# Substitutions in a minibinder against a bacterial tRNA methyltransferase

The target was a putative bacterial tRNA (cytidine(34)-2'-O)-methyltransferase: MDTVSAPELHIVLVNPLIPQNTGNIARLSAATQATLHLVHPLGFEITESRVKRAGLDYWPWVKLQDHDSFEEFETWKAARHPDAPIYFLSKKAAHTYTDVAYQPGSFLVFGQETKGLPDAILEKYSAQTLRIPMFCENVRSLNLSNSVAIVVYEAIRQLGGE

The starting design was a 74-residue minibinder: QDDDDEDDAFVYKPLSEEDQEEVVRYYAQDYLANIPGPPGPDSPAFKRYKKSVKKAGIKLTNAELLAAVEEVLQ

Predicted structure:
């Protein structure tokens, strides 16, 4: 039986601080069947007992991977997905999020809500950074959950979604 | 009624001073983006800002919360 499935995508949050943003992104990851990677430290805890008590109806469909640090994430990716493309969202990037041809298995990496990604990461991966264009100088940044949604759905659009 | 089911599941840890500053900056930015009423400590947006900061375990006076807003405006 032929079925159309969501393209394989990976959402990576490096050191997120604000619980509500990660909650919104977790729901998005369940809806799109992207794998959600949380790179510690986080500003909050997620436990199975708290998830059960809160009654999160989408949680059974969240594909979650925890990593103790960005370096542990890098090691994990190199072992499990060595050929998968990886892109880093930054306001400093020269290329926009629409400038790349996303592939199945792509990793999309986002930083903390206000600080973004550490400069060391952005420098190491400078050729793989992407920005979301903004057209009002008085608006400093997009909410993290909005940024994730924008980039994930562009990747889905390119990979055969509508 | 409270629409914060994820808040019950995702609970703040004790934050370092650096992380506390970033959380306050985040909610100050959110306050500035969501000012539909009169400015200042009596507004619903400011009360929500103060509540969000307090929920993160950060206790600041109204004056300190307003100072953080001014830093965002710079």
């Amino acid at each position: 039986m032929d079925t159309v499935s969501a393209p394989e995508l990976h959402i990576v949050l490096v050191n997120p601080l604000i619980p509500q943003n990660t909650g919104n992104i977790a729901r998005l990851s369940a809806a799109t069947q992207a794998t959600l990677h949380l790179v510690h430290p986080l500003g909050f805890e997620i436990t199975e007992s708290r998830v059960k008590r809160a009654g999160l109806d989408y949680w059974p469909w969240v594909k979650l991977q925890d990593h103790d640090s960005f370096e542990e994430f890098e090691t994990w990716k190199a072992a499990r997905h060595p050929d998968a493309p990886i892109y880093f969202l930054s306001k400093k990037a020269a290329h926009t999020y629409t400038d790349v041809a996303y592939q199945p298995g792509s990793f999309l990496v986002f930083g903390q809500e206000t600080k973004g990604l550490p400069d060391a990461i952005l420098e190491k991966y400078s050729a793989q950074t992407l920005r979301i264009p903004m057209f009002c100088e008085n608006v400093r940044s997009l909410n993290l959950s909005n940024s994730v949604a924008i980039v994930v759905y562009e990747a889905i659009r390119q990979l055969g979604g509508e | 009624q409270d629409d914060d089911d994820e808040d019950d599941a995702f609970v703040y840890k004790p934050l370092s001073e650096e992380d506390q500053e970033e959380v306050v900056r985040y909610y100050a930015q959110d306050y500035l983006a969501n000012i539909p009423g009169p400015p200042g400590p009596d507004s619903p947006a400011f009360k929500r800002y103060k509540k969000s900061v307090k929920k993160a375990g950060i206790k600041l006076t109204n004056a300190e919360l307003l100072a953080a807003v001014e830093e965002v405006l710079q």

The binder's first helix lay against the target's Gln20, Gly23, Val51 and Leu56. The following loop set Phe10 into a largely hydrophobic pocket and paired its backbone with the target's Gly43 and Glu45. The second helix covered the target's Leu17 and Ile18 and reached Glu113 to Lys115.

Every structure and every gain, loss or tie below was computed rather than measured. Each round altered the baseline, the best binder up to that point.

## Round 1: Ala9Tyr + Glu22Tyr

Ala9 rested against the target's Val51 and Leu56, while Glu22 hydrogen-bonded to target Thr114 and touched Lys115. The pair was predicted to destabilize the complex greatly and was discarded. No reliable binding arrangement emerged. A ring may not have fitted in alanine's space, although either tyrosine could have been responsible.

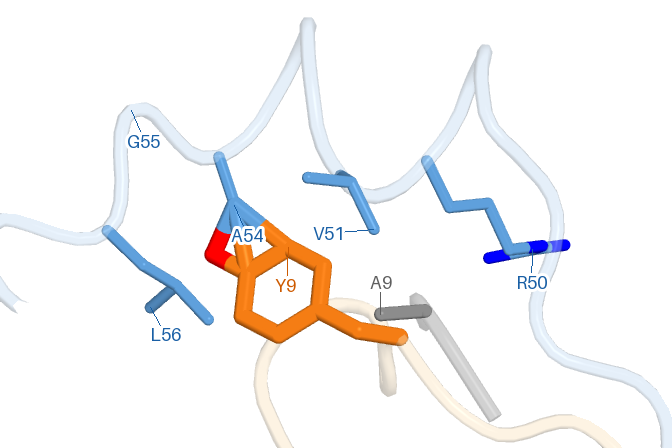
Ala9Tyr near target Val51 and Leu56, with the old side chain gray, the new one orange and target residues blue. These views use one predicted model apiece and draw its polar contacts as dashes; the text counts only contacts that most of the models share.

## Round 2: Phe10Leu + Glu22Val

Phe10 filled the target pocket formed by Pro19, Thr22, Gly23, Phe44, Ile46 and Trp59, and Glu22 met target Thr114 and Lys115. Predicted binding was essentially unchanged, so the baseline stood.

Leu10 kept the pocket contacts except Gly23. Val22 gave up the hydrogen bond but lay against target Leu17 and Lys115. The binder's Glu6 also lost its hold on target Gly23 and Tyr58, so gains and losses may have cancelled.

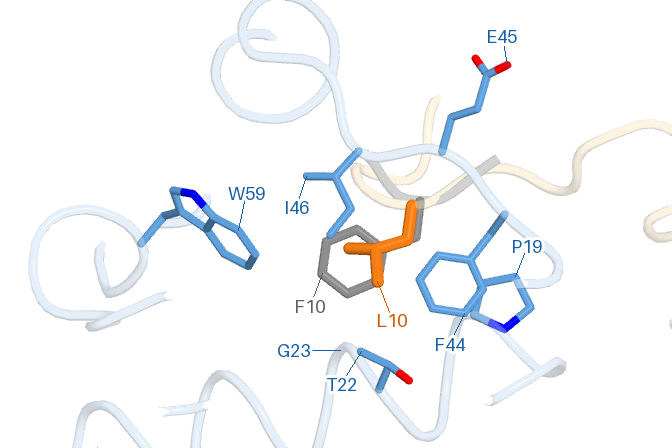
Phe10Leu among target Pro19, Thr22, Phe44, Ile46 and Trp59.

## Round 3: Asp5Glu + Glu6Ile

Asp5 grazed the target's Ala54 and Leu56, while Glu6 lay on target Gly23 and hydrogen-bonded to Tyr58. The variant was a better predicted binder and became the baseline.

Glu5 remained peripheral, but Ile6 covered target Pro19, Gln20 and Gly23, and the binder's Asp3 settled against Gln20. Glycine leaves a helix surface exposed, and a nonpolar side chain plausibly covered it better than a carboxylate, though neither substitution was tested alone.

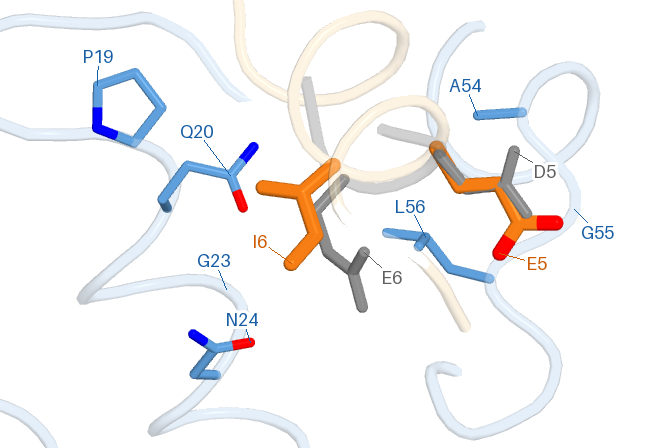
Glu6Ile and Asp5Glu with target Pro19, Gln20, Gly23, Ala54 and Leu56.

## Round 4: Tyr27Pro + Gln74Ala

Tyr27 leaned on the target's Ile18, and the backbone of Gln74 hydrogen-bonded to target Arg140. This variant ranked far worse and was dropped, with its placement on the target uncertain. Proline lacks an amide hydrogen and probably disrupted the second helix, whereas alanine could in principle have kept a backbone bond.

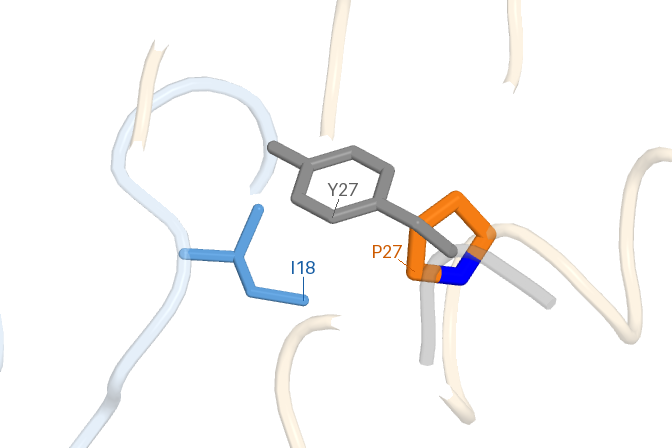
Tyr27Pro beside target Ile18.

## Round 5: Phe10Leu + Glu22Val

The round 2 pair returned, now alongside Glu5 and Ile6. Phe10 occupied its pocket and also reached target Leu56, while Glu22 still met target Thr114 and Lys115. This time the pair was predicted to strengthen binding, and it was carried forward.

Leu10 and Val22 made the same contacts as in round 2, and the binder's Tyr26 slipped off target Thr114. The difference may have lain at position 6, which no longer had a hydrogen bond to lose. A substitution's predicted value can depend on its background.

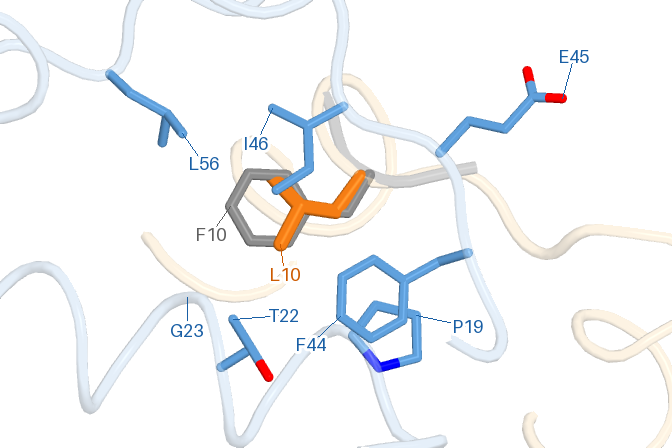
Phe10Leu with target Pro19, Thr22, Phe44, Ile46 and Leu56.

## Round 6: Asp3Leu + Val23Ala

Asp3 had no persistent partner in this baseline, while Val23 sat on the target's Leu17 and Ile18. The result was a poorer predicted binder and was not kept.

Leu3 reached target Gln20 and the binder's Leu15 gained target Leu17, but Ala23 only brushed the valine's former partners. Thinner coverage of this hydrophobic patch probably outweighed the additions.

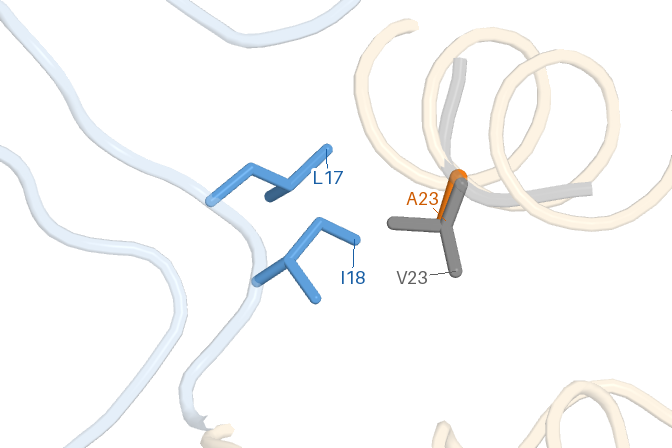
Val23Ala facing target Leu17 and Ile18.

## Round 7: Ala9Lys + Tyr12His

Ala9 touched the target's Val51 and Leu56, and Tyr12 lay against target Pro19. The substitutions were predicted to weaken binding severely and were rejected. No dependable pose was found. Lysine would have brought length and charge to a nonpolar spot, and histidine may have covered the proline less well.

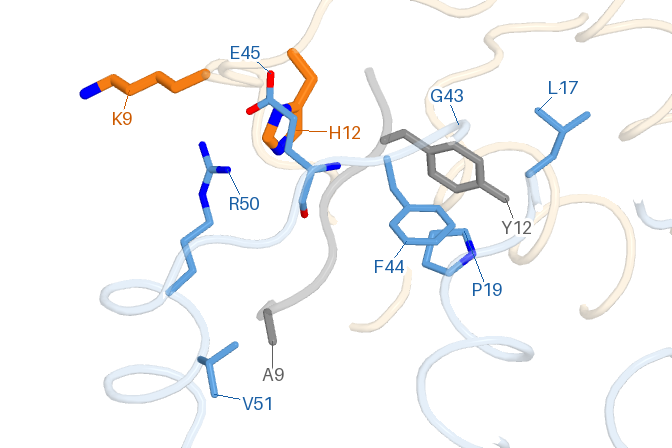
Tyr12His and Ala9Lys, superimposed on the baseline pose, near target Pro19, Arg50 and Val51.

## Round 8: Asp3Ala + Leu10Tyr

Asp3 lacked a steady contact, whereas Leu10 occupied the target's hydrophobic pocket. The variant was predicted to bind much worse, leaving the baseline in place.

Ala3 remained unengaged. Tyr10 gained target Gly23 but lost Thr22 and Trp59, and the binder's Ile6 came off Gly23. Since phenylalanine had fitted here, the added hydroxyl was the likely problem, through its bulk or the cost of burying it.

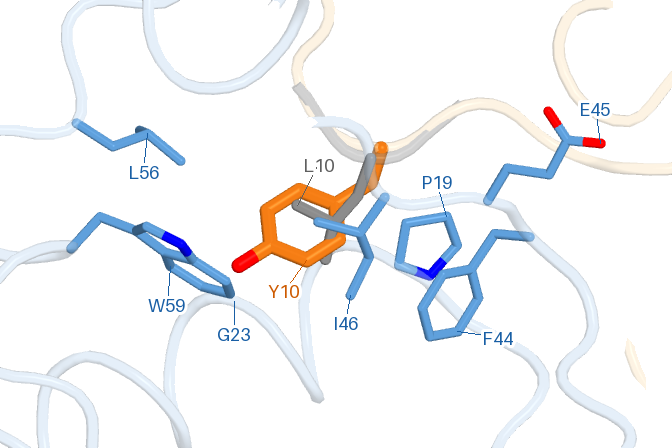
Leu10Tyr among target Pro19, Gly23, Phe44, Ile46 and Trp59.

## Round 9: Ile6Lys + Tyr27Phe

Ile6 covered the target's Gly23, and Tyr27 touched target Ile18. The combination ranked worse and was set aside.

Phe27 preserved the ring contact, but Lys6 found no lasting partner. The binder's Asp7 traded its hydrogen bond with target Gln20 for a salt bridge with Arg53. These shifts suggested that the loss came mainly from the first helix.

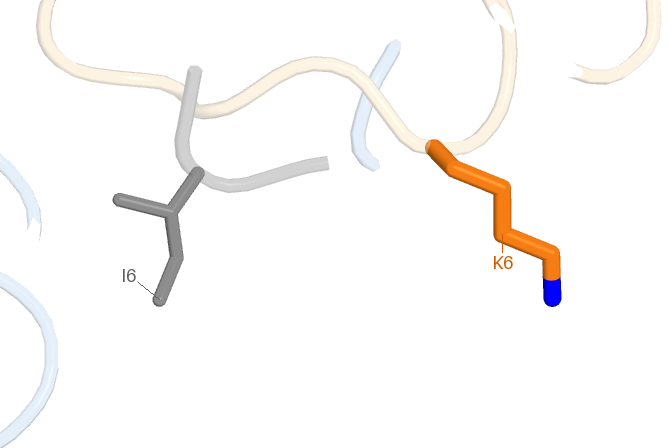
Ile6Lys, with the baseline binder superimposed on the variant's pose and no target residue near enough to draw.

## Round 10: Val23Ile + Tyr26Ala

Val23 contacted the target's Leu17 and Ile18. Tyr26 lay against target Ile18 and Glu113 and hydrogen-bonded to Asn21 and Asn143. A large destabilization was predicted, and the baseline was retained.

Ile23 kept the valine's partners, but Ala26 offered only a backbone bond to target Thr114. New binder contacts with target Ile18, Thr114 and Ser141 did not compensate. The likeliest cost was the missing tyrosine, which had combined ring packing with polar bonds.

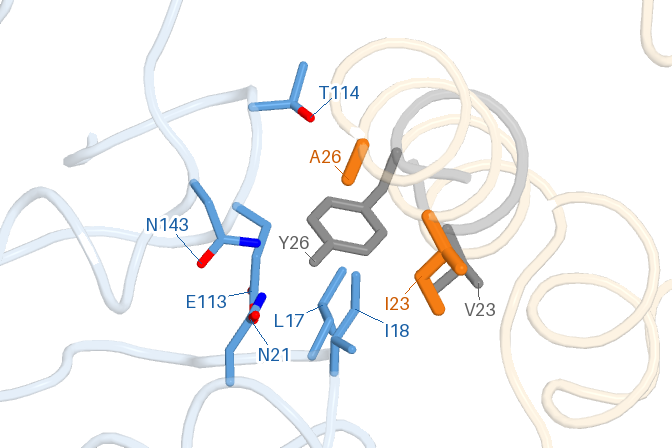
Tyr26Ala and Val23Ile with target Leu17, Ile18, Asn21, Glu113 and Asn143.

## Round 11: Val23Tyr + Gln74Glu

Val23 sat on the target's Leu17 and Ile18, while Gln74 only skimmed target Arg140. The variant was a far poorer predicted binder and was abandoned. Its position could not be modelled with confidence. Crowding by Tyr23 seemed a likelier cause than the added charge at the chain's end.

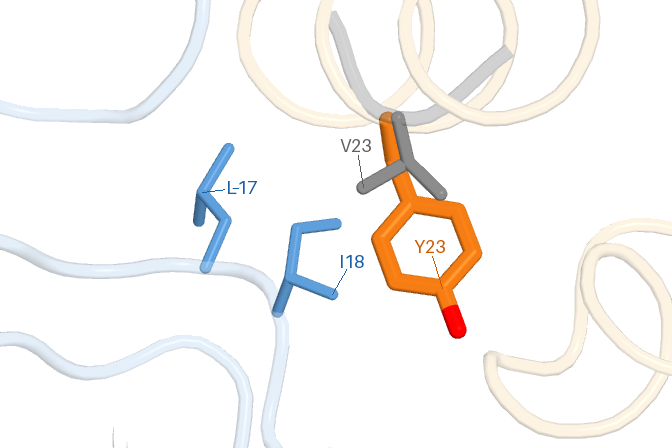
Val23Tyr facing target Leu17 and Ile18.

## Round 12: Ile6Ala + Ala9Val

Ile6 lay over the target's Gly23, and Ala9 against target Val51 and Leu56. Together the substitutions ranked much worse and were not adopted.

Ala6 lost steady contact. Val9 additionally reached target Trp59, but the binder's Leu10 lost that residue and Asp7 lost its bond to target Gln20. Extra bulk at position 9 may have displaced its neighbor while the shorter residue 6 loosened the helix.

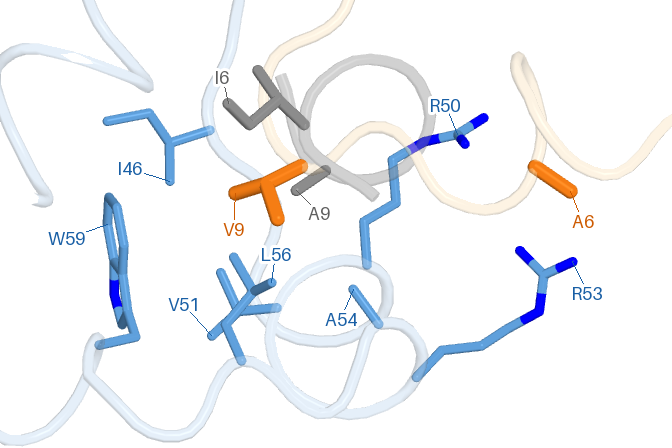
Ala9Val and Ile6Ala with target Val51, Leu56 and Trp59.

## Round 13: Glu18Arg + Val23Phe

Glu18 formed a salt bridge with the target's Lys115, and Val23 touched target Leu17 and Ile18. Predicted binding weakened sharply, so the baseline remained. No trustworthy pose resulted. Arginine could have repelled the lysine, and phenylalanine could have crowded the hydrophobic patch.

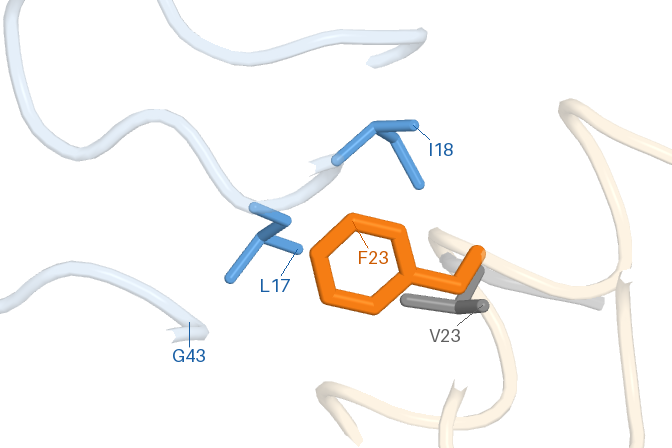
Val23Phe, superimposed on the baseline pose, near target Leu17, Ile18 and Gly43.

## Round 14: Asp8Glu + Glu18Asp

Asp8 made glancing contact with the target's Arg50 and Ala54, while Glu18 paired with target Lys115. The exchange was predicted to stabilize the complex and gave a new baseline.

The longer Glu8 settled against target Ala54, while Asp18 had no steady partner, so the salt bridge was apparently dispensable. Glutamate's greater reach and helix preference may have helped at position 8, but the contacts explained the gain only partly.

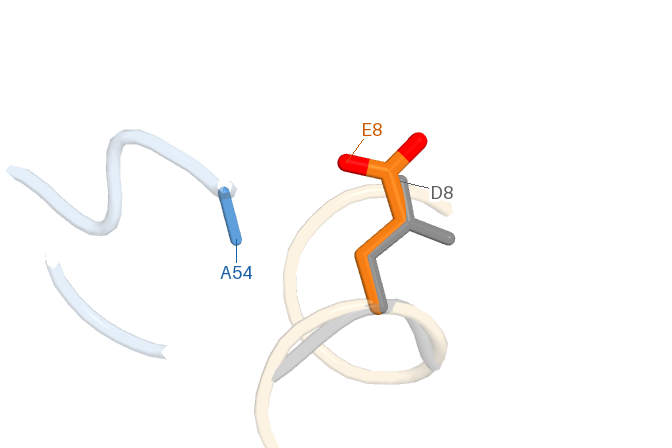
Asp8Glu beside target Ala54.

## Round 15: Glu5Ala + Asp7Lys

Glu5 brushed the target's Ala54, Gly55 and Leu56, and Asp7 hydrogen-bonded to target Gln20. The variant ranked about level with the baseline and did not replace it.

Ala5 rested on target Ala54. Lys7 scarcely reached target Gln20, but the binder's Asp3 hydrogen-bonded to it, perhaps offsetting the loss.

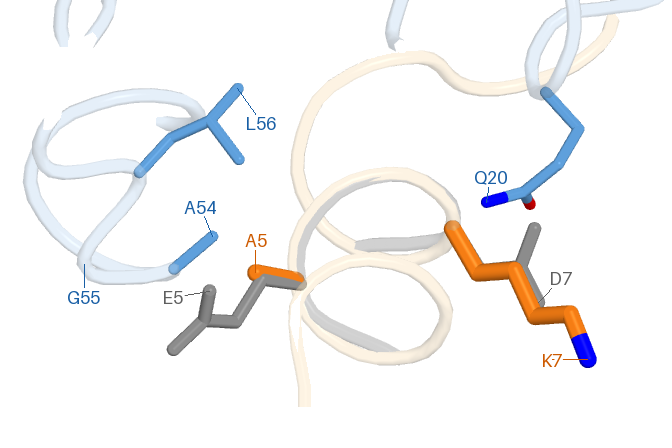
Glu5Ala and Asp7Lys with target Gln20, Ala54, Gly55 and Leu56.

## Round 16: Leu10Trp + Val23Met

Leu10 filled the pocket beside the target's Phe44 and Trp59, and Val23 covered target Leu17 and Ile18. The pair was predicted to bind far worse and was discarded. No convincing arrangement was obtained. Both replacements were larger, and either may have overfilled its site.

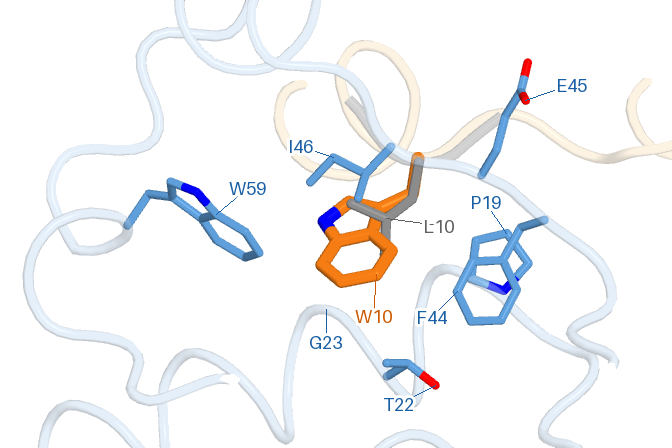
Leu10Trp among target Pro19, Thr22, Phe44, Ile46 and Trp59.

## Round 17: Ile6Asp + Ala9Leu

Ile6 touched the target's Gln20 and Gly23, while Ala9 met target Val51 and Leu56. This variant ranked far worse and was rejected.

Asp6 held no stable contact. Leu9 added target Trp59, but the binder's Asp3 left target Gln20 and its Glu8 left Ala54. As in round 12, losing isoleucine while enlarging residue 9 probably unseated the first helix.

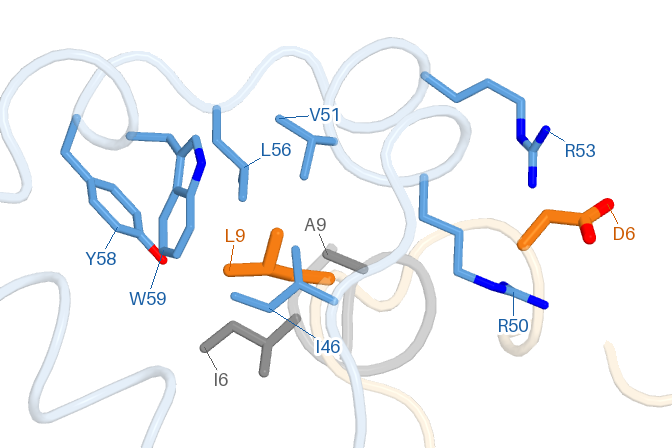
Ala9Leu and Ile6Asp with target Val51, Leu56, Tyr58 and Trp59.

## The final design

The best design overall came from round 14: QDDDEIDEALVYKPLSEDDQEVVVRYYAQDYLANIPGPPGPDSPAFKRYKKSVKKAGIKLTNAELLAAVEEVLQ

It carried Asp5Glu + Glu6Ile + Asp8Glu + Phe10Leu + Glu18Asp + Glu22Val and was a far better predicted binder than the start, with a confidently modelled interface.

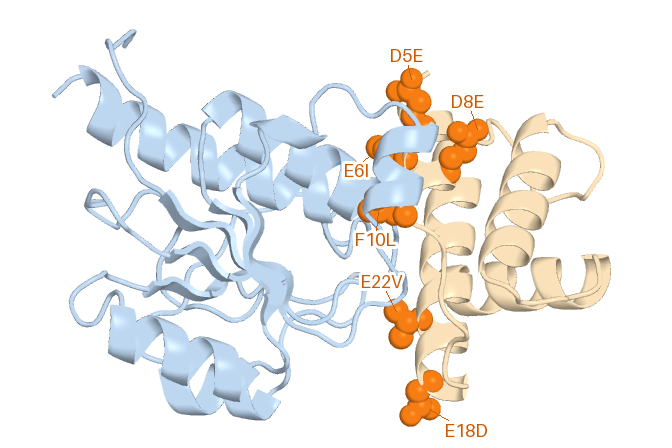
The final complex, with the target pale blue, the binder pale orange and side chains that differ from the start as orange spheres.

## What the target wants from a binder

The predictions favored closely fitted nonpolar side chains: Ile6 over target Gln20 and Gly23, a small Ala9 against target Val51 and Leu56, and Leu10 in the pocket containing target Phe44, Ile46 and Trp59. The binder's Val11 and Lys13 supplied backbone pairing with target Glu45 and Gly43.

On the second helix, the predictions favored Val22 and Val23 against the target's Leu17 and Ile18 patch, Tyr26 bonding to target Asn21 and Asn143, and a ring at position 27 against target Ile18. Binder positions 5 and 7 appeared more tolerant, Glu8 suited the edge by target Ala54, and the salt bridge from position 18 was expendable.

The predictions argued against charged or very small residues at binder position 6, anything larger than alanine at 9, tyrosine or tryptophan at 10, shrinking or enlarging Val23, removing Tyr26, and proline in the second helix. Because substitutions always came in pairs, each of these preferences remained an inference.